Designing a nanobody against a Paenibacillus TetR family regulator

The starting design is a nanobody that lies across helices of a TetR family transcriptional regulator from Paenibacillus. Every structure and binding effect here is a prediction model's presumably reasonable guess, and none is measured.

Target: MERQIEKQHQMRQKLTNRLLLHVRKNGFQGLKMDEISKIMDISRATLYKYFSTKEDIITFIVSAFVEYIHEIIEDSDSDQLFVQRFQQTFEQTILLKEYITDIFLRELENSYPENYERLKEAMKQREDQELAFYDEGIKEGFFNKIDGRLIIMQDEILSNVLDVKYLMENHLTVYQVLFDYYTLKKFQLFKPDKIKMMDDNLMIPRIEHMAQKISKNLY

Starting nanobody: EVQLVESGGGLVQAGGSLRLSCAASGFDIDNYLETWYRQAPGKEREWVAAIYDNSYIYYADSVKGRFTISRDNSKNTVYLQMNSLKPEDTAVYYCNVIPDIYDLPSKDYWGQGTQVTVSS

Predicted structure:
């Protein structure tokens, strides 16, 4: 019983992973179950074995996003050094912008408002945790006195710079942009005597991984 | 159940070699970013080597030319070959993986660590 439930959940994850890039990039409102089965590379009969409706699939996706958001909020209270928590927060910001696209949110609100509200509430909880982190940095003497709301708003620049036209015209790679933005936030936020405590090399494999995947999606 | 199990640690003389393994179960390690970290007593955890898609391999400056990271997807295992070991390589070595960023999100997975001790 428990092994069968776990096996079915793992299959749902595998099938959903095949659909995610399409849903995040193009949305889901125009998709029919026939088209979904083709994207997942399975028969309609097999699709219905795991998901009864399109709403079931989208609910599964939203639940995974909400669970992830709750996990990263919980992890932020760990025993990590403050400079490592900054690096973790930076990576999570990039990942969340890639996971939860504007088109997905808009179509979710229009089609499945209960799922939209679940996701919106989780995103709000993460924003509150980020604000608390920035306030903690100021209180503990790590950060310059900068309004955390401005820092969160500044992260919206990523959608402008992770753009094919911008990158091509300026001869930039996704890696260069992400690492430069990491460097920008570091120097904006940290007091000079605290910057020396940070090992930027910890970010290299993680930013490279994100950059390779984001580049494939852009081009 | 997702698990990462490190093995291959031990006591070795300076100049010697060890091969660490990170075996994954409960998921396929294919298309995951695997990173080896190490932490010596009283020191910060530091990055050692990373591998993604067999095509992207990175090393920390302190281990370049001495350590080699590799992946065997048929065994669902990542390896760290450590040659020319020095006393300063003494640490607990941890395996860390993160999934493809376009898959359903999950937190990092960590192994329990394996002790490497290099005597002078």
């Amino acid at each position: 019983m428990e092994r069968q439930i776990e096996k079915q959940h793992q299959m749902r994850q595998k099938l959903t992973n095949r659909l995610l890039l399409h849903v995040r990039k193009n949305g889901f409102q125009g998709l029919k179950m026939d088209e979904i089965s083709k994207i997942m590379d399975i028969s309609r009969a097999t699709l219905y074995k795991y998901f009864s409706t399109k709403e079931d699939i989208i609910t599964f996706i939203v639940s995974a996003f909400v669970e992830y958001i709750h996990e990263i909020i919980e992890d932020s209270d760990s025993d990590q050094l403050f400079v490592q928590r900054f690096q973790q927060t930076f990576e999570q910001t990039i990942l969340l912008k890639e996971y939860i696209t504007d088109i997905f949110l808009r179509e979710l609100e229009n089609s499945y408002p209960e799922n939209y509200e679940r996701l919106k509430e989780a995103m709000k909880q993460r924003e509150d945790q980020e604000l608390a982190f920035y306030d903690e940095g100021i209180k503990e003497g790590f950060f310059n006195k900068i309004d955390g709301r401005l820092i969160i708003m500044q992260d919206e620049i990523l959608s402008n710079v992770l753009d094919v036209k911008y990158l091509m015209e300026n001869h930039l790679t996704v890696y260069q942009v992400l690492f430069d933005y990491y460097t920008l936030k570091k120097f904006q936020l940290f007091k000079p005597d605290k910057i020396k405590m940070m090992d930027d090399n910890l970010m290299i494999p993680r930013i490279e991984h994100m950059a390779q995947k984001i580049s494939k999606n852009l081009y | 159940e997702v698990q990462l199990v490190e093995s291959g640690g031990g006591l070795v003389q300076a100049g010697g070699s060890l091969r660490l393994s990170c075996a994954a179960s409960g998921f396929d390690i294919d298309n995951y970013l695997e990173t080896w970290y190490r932490q010596a007593p009283g020191k910060e955890r530091e990055w050692v080597a990373a591998i993604y898609d067999n095509s992207y391999i990175y090393y920390a400056d302190s281990v370049k030319g001495r350590f080699t990271i590799s992946r065997d997807n048929s065994k669902n295992t990542v390896y760290l070959q450590m040659n020319s070991l020095k006393p300063e390589d003494t640490a607990v070595y941890y395996c860390n993986v993160i999934p493809d960023i376009y898959d359903l999100p999950s937190k990092d997975y960590w192994g329990q660590g394996t002790q490497v001790t290099v005597s002078s």

Numbering runs sequentially along each chain, without an antibody scheme. The binder's CDR2, helped by CDR1 and the framework, covers target residues N201 to K213. In CDR3, binder D100 and D108 form salt bridges with target K213 and R206, while binder L104 and P105 rest against a largely hydrophobic patch that includes target L20, F65 and Y99. Each step mutates the parent sequence, meaning the best binder so far.

1. Y58S+I101G changes a tyrosine hydrogen-bonded to target E208 and an isoleucine lying against target L95 and K213. Predicted binding is about unchanged, and the parent stays. Serine keeps the hydrogen bond, while glycine makes no lasting contact. The binder shifts, and new contacts elsewhere may compensate.

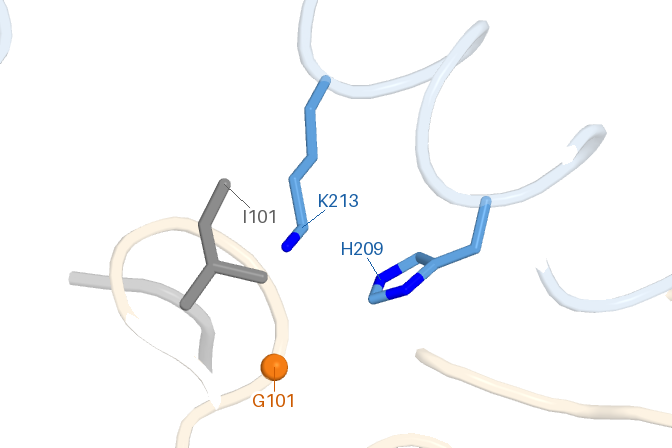
I101G near target H209 and K213, with the old side chain gray, the new residue orange and target residues blue. Here and below, any dashes link polar atoms that lie close in one sampled model; the text counts only contacts that most of the models share.

2. I98D+D103N alters CDR3 residues touching target R206 and N17, respectively. The prediction is roughly level, so neither is kept. In a shifted pose, binder N103 meets target F65. Binder D98 pairs with target R206 but also approaches target E91, so repulsion may offset attraction.

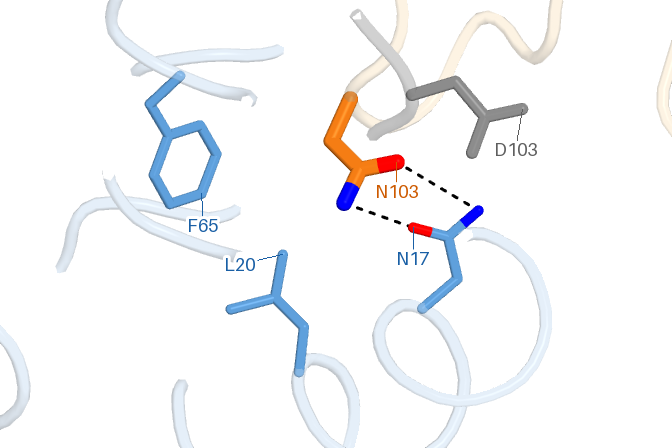
D103N with target N17, L20 and F65, the old binder overlaid on the new pose.

3. Y56R+L104G replaces a tyrosine hydrogen-bonded to target Q212 and a leucine nestled among target Q13, T16, L20, F60 and A64. The pair is predicted to weaken binding and is dropped. The model cannot place this variant reliably; removing leucine's hydrophobic bulk is a plausible cause.

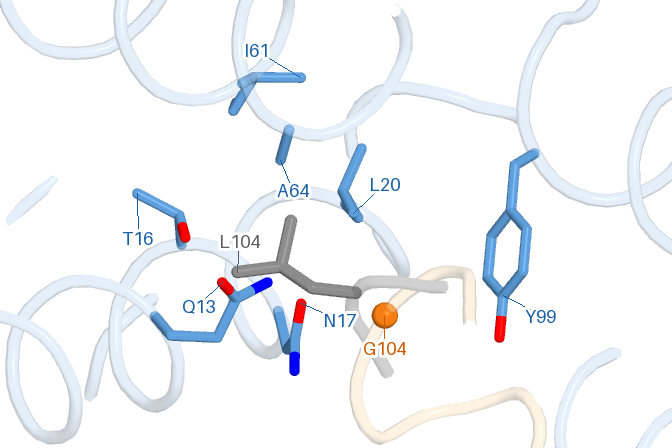
L104G with target Q13, T16, L20 and A64.

4. P105Q+K107Q changes a proline set against target F65, Y68 and Y99, and a lysine grazing target Y68, E71 and D75. Predicted binding is reduced, and the parent stands. No dependable pose emerges, but flexible, polar glutamine may suit the aromatic patch less than proline's ring.

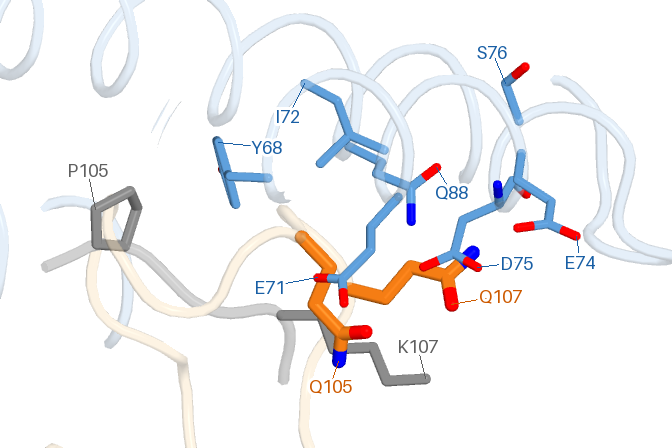
P105Q+K107Q overlaid on the earlier pose, near target Y68, E71 and D75.

5. N96S+P105T changes the same proline and an asparagine hydrogen-bonded to target R206. The variant comes out behind in the prediction and is set aside. Neither new residue holds a contact: serine may be too short, and threonine may fail to preserve the loop's shape.

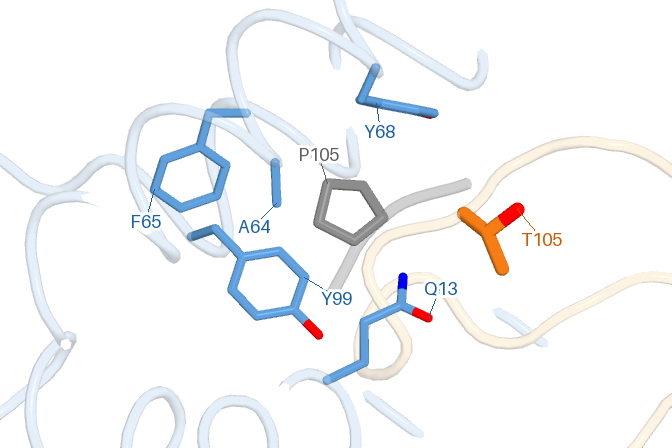
P105T with target F65, Y68 and Y99.

6. Y52W+Y102L replaces one tyrosine against target H209 and K213, and another touching target L21, R24, E98, K213 and N217. Predicted binding is essentially the same, and the parent remains. As the pose shifts, tryptophan spreads over target H209, Q212, K213 and K216, and leucine finds target L20, A64 and F65, apparently an even trade.

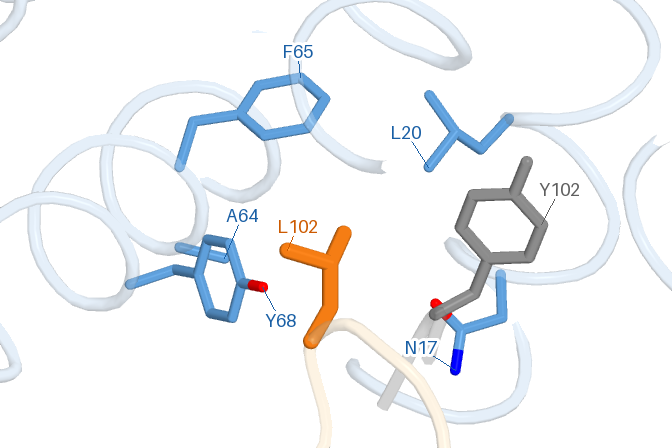
Y102L with target L20, A64 and F65, the old binder overlaid on the new pose.

7. Y52L+Y56R changes the CDR2 tyrosines hydrogen-bonded to target K213 and Q212. This is a predicted gain, and the variant becomes the parent sequence. Leucine sits against target P205 and E208, arginine forms a salt bridge with that glutamate, and binder D53 now pairs with target K213. Better charge matching probably helps. Arginine's fit here also points to L104G as the liability in step 3.

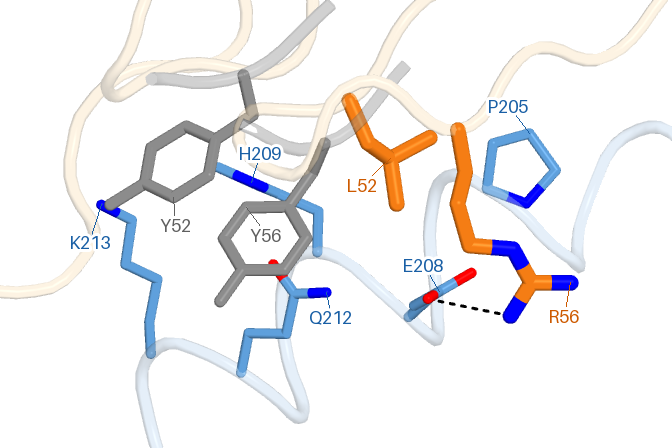
Y52L+Y56R with target P205, E208, Q212 and K213.

8. Y32F+P105D alters a CDR1 tyrosine skimming target H209 and the proline on the aromatic patch. By the model, the variant is less likely to bind, so it is dropped. Phenylalanine remains peripheral, while aspartate turns to target Q13 and N17, probably because a charge is poorly accommodated among the rings.

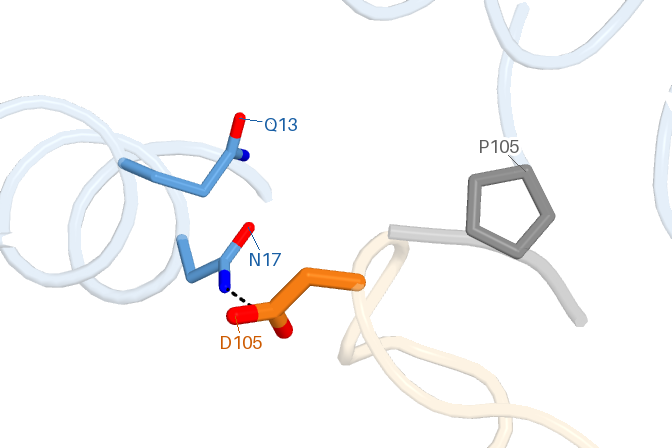
P105D with target Q13 and N17, the old binder overlaid on the new pose.

9. Y102L+D103G replaces a tyrosine contacting target K213 and N217 and an aspartate touching target N17. Predicted binding is reduced, and the parent stays. The binder adopts a different pose, with leucine near target F60, I61 and A64 and glycine hardly engaged. As in step 6, leucine seems to draw the loop toward another hydrophobic site.

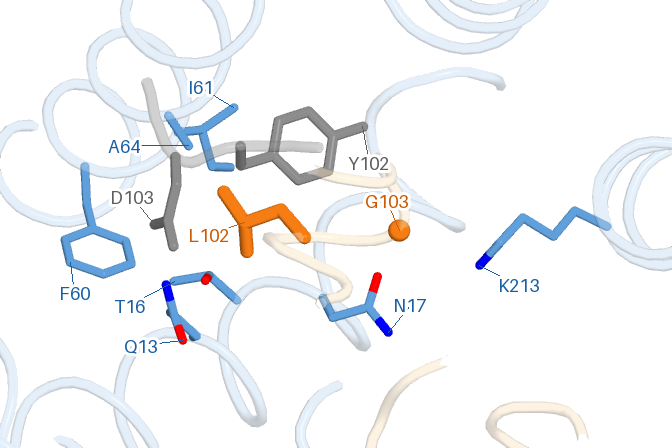
Y102L+D103G with target N17, F60, I61 and A64, the old binder overlaid on the new pose.

10. L52Y+K107N changes the leucine on target P205 and E208 and a lysine now salt-bridged to target D75. A large predicted loss rules the pair out. Tyrosine lies against target H209 and Q212, and asparagine hydrogen-bonds to target E71 and D75. Losing the lysine's salt bridge, plus that between binder D53 and target K213, may explain the cost.

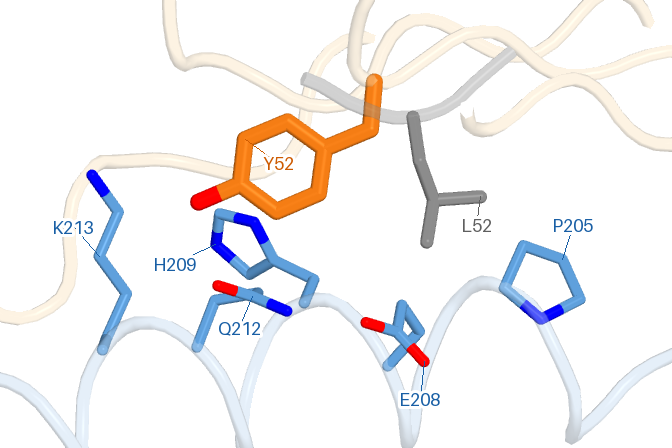
L52Y with target P205, E208, H209 and Q212.

11. S55G+S106Y replaces a CDR2 serine with no lasting contact and a CDR3 serine just brushing target Y68. Predicted binding is greatly improved, and both mutations enter the parent sequence. Tyrosine reaches target Y68, E91, L95 and H209, while binder L104 gains target F65 and Y99. The ring probably fills vacant space between helices, though glycine, which stays out of contact, could help indirectly.

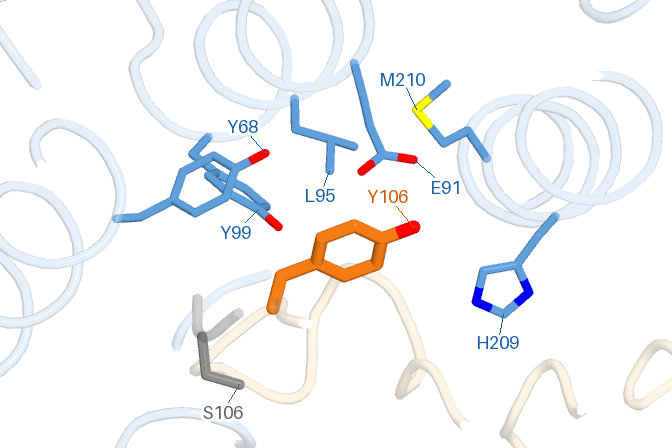
S106Y with target Y68, E91, L95 and H209.

12. D100E+D108M changes the aspartates paired with target K213 and R206. This is predicted to weaken binding and is not kept. Both replacements still touch their partners, but the salt bridges disappear. Methionine has no charge, and glutamate's extra length probably misplaces its carboxylate.

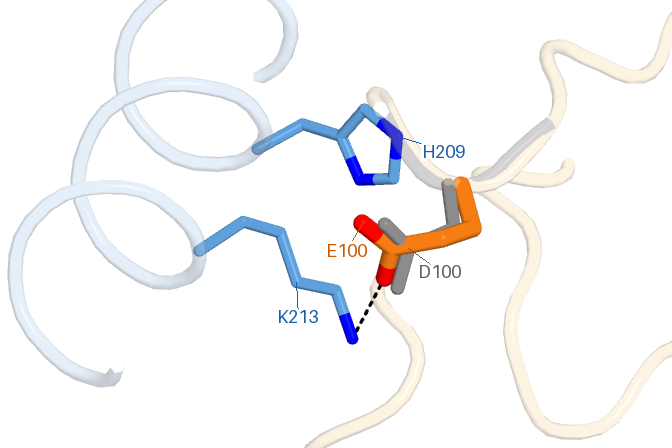
D100E with target H209 and K213.

13. Y58E+D100L replaces a tyrosine now resting on target I204 and P205 and the aspartate paired with target K213. The variant falls far behind in the prediction and is discarded. Its placement is uncertain, but leucine cannot form a salt bridge, and glutamate may repel target E208.

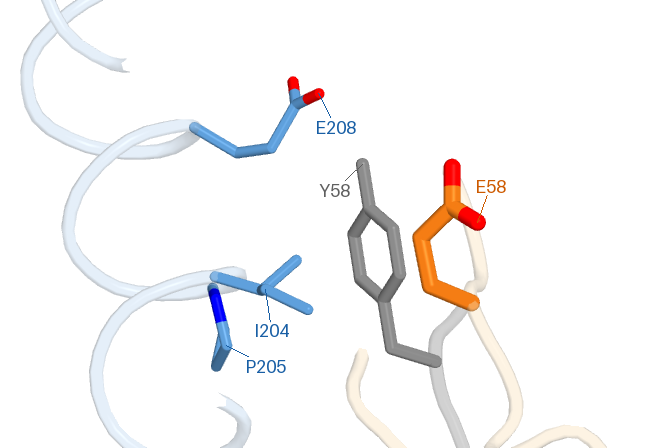
Y58E with target I204, P205 and E208.

14. L52I+Y106S changes the leucine against target P205, E208 and H209 and the tyrosine spanning target Y68, E91, L95 and H209. Predicted binding is sharply reduced, and the parent stands. Isoleucine retains only target E208, and serine scarcely reaches target Y68. With binder G55 still present, this supports the ring's importance, although isoleucine may share the blame.

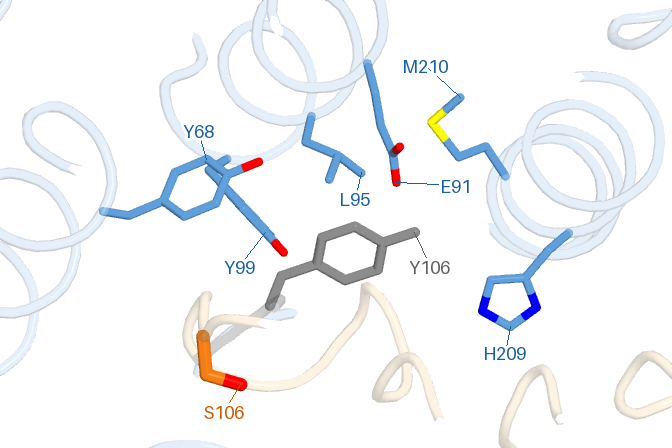
Y106S with target Y68, E91, L95 and H209.

15. D53G+L104Q replaces an aspartate engaging target Q212 and K213 and the leucine against target L20, F65 and Y99. The result is a predicted loss, so neither is kept. Glycine disengages, and glutamine retains only target F65. Lost charge pairing and poorer hydrophobic packing may both contribute.

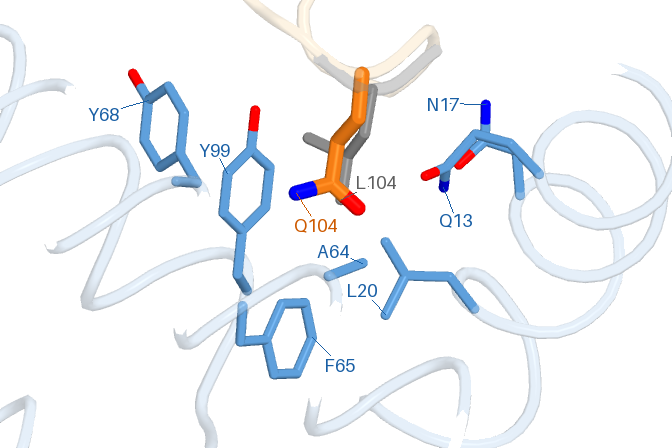
L104Q with target L20, F65 and Y99.

16. D30S+Y32S alters a CDR1 aspartate with no regular partner and the tyrosine skimming target H209. The variant comes out ahead in the prediction and becomes the parent sequence. Neither serine adds a contact, but the backbone of binder N31 now hydrogen-bonds to target K213. Smaller neighbors may let the loop settle more favorably.

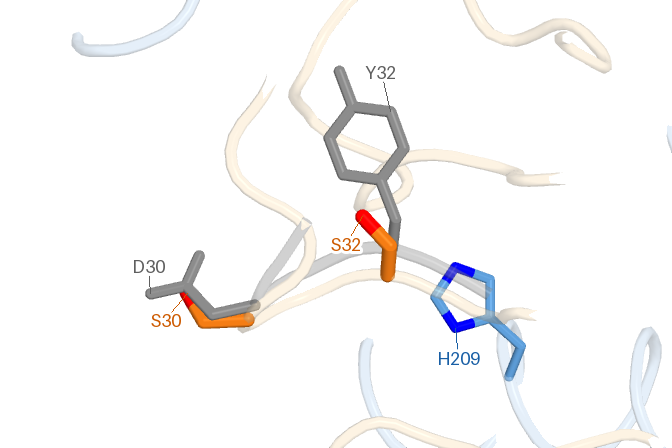
D30S+Y32S with target H209.

17. N31W+L33N changes that hydrogen-bonding asparagine and a leucine covering target P205, R206 and H209. By the model, this variant is much less likely to bind, and it is dropped. Tryptophan only grazes target K213, while the new asparagine holds just target H209. Its hydrogen bond there probably cannot repay the lost packing and backbone bond.

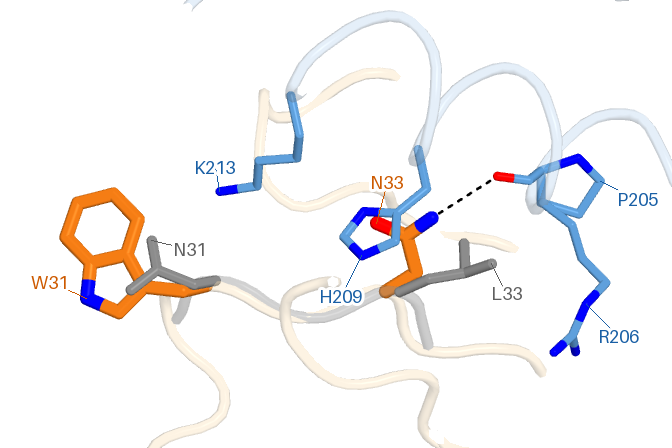
N31W+L33N with target P205, R206, H209 and K213.

The best design is the parent sequence from step 16, carrying D30S+Y32S+Y52L+S55G+Y56R+S106Y. Its predicted binding is far better than the starting design's, and its interface is modelled with confidence.

Final nanobody: EVQLVESGGGLVQAGGSLRLSCAASGFDISNSLETWYRQAPGKEREWVAAILDNGRIYYADSVKGRFTISRDNSKNTVYLQMNSLKPEDTAVYYCNVIPDIYDLPYKDYWGQGTQVTVSS

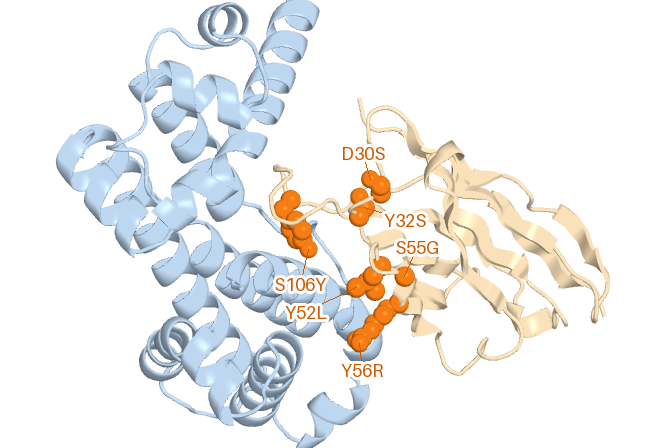
The final complex, with the target pale blue, the binder pale orange and side chains that differ from the start as orange spheres.

The predictions favor hydrophobic packing bordered by matched charges, although paired mutations leave each residue's share an inference. In the binder's CDR3, they favor a large aromatic at 106 between target Y68, L95 and H209, leucine at 104 against target L20, F65 and Y99, proline at 105, and tyrosine at 102 near target E98. Binder leucines at 33 and 52 suit the surface around target P205 and H209.

The favored charges are binder R56 facing target E208, binder D53 and D100 facing target K213, and binder D108 facing target R206. Small residues suit binder positions 30, 32 and 55. The predictions argue against shrinking binder Y106, putting polar side chains at binder 33, 104 or 105, placing an acid beside target E208, or disturbing the salt bridges, perhaps even with a longer side chain of the same charge.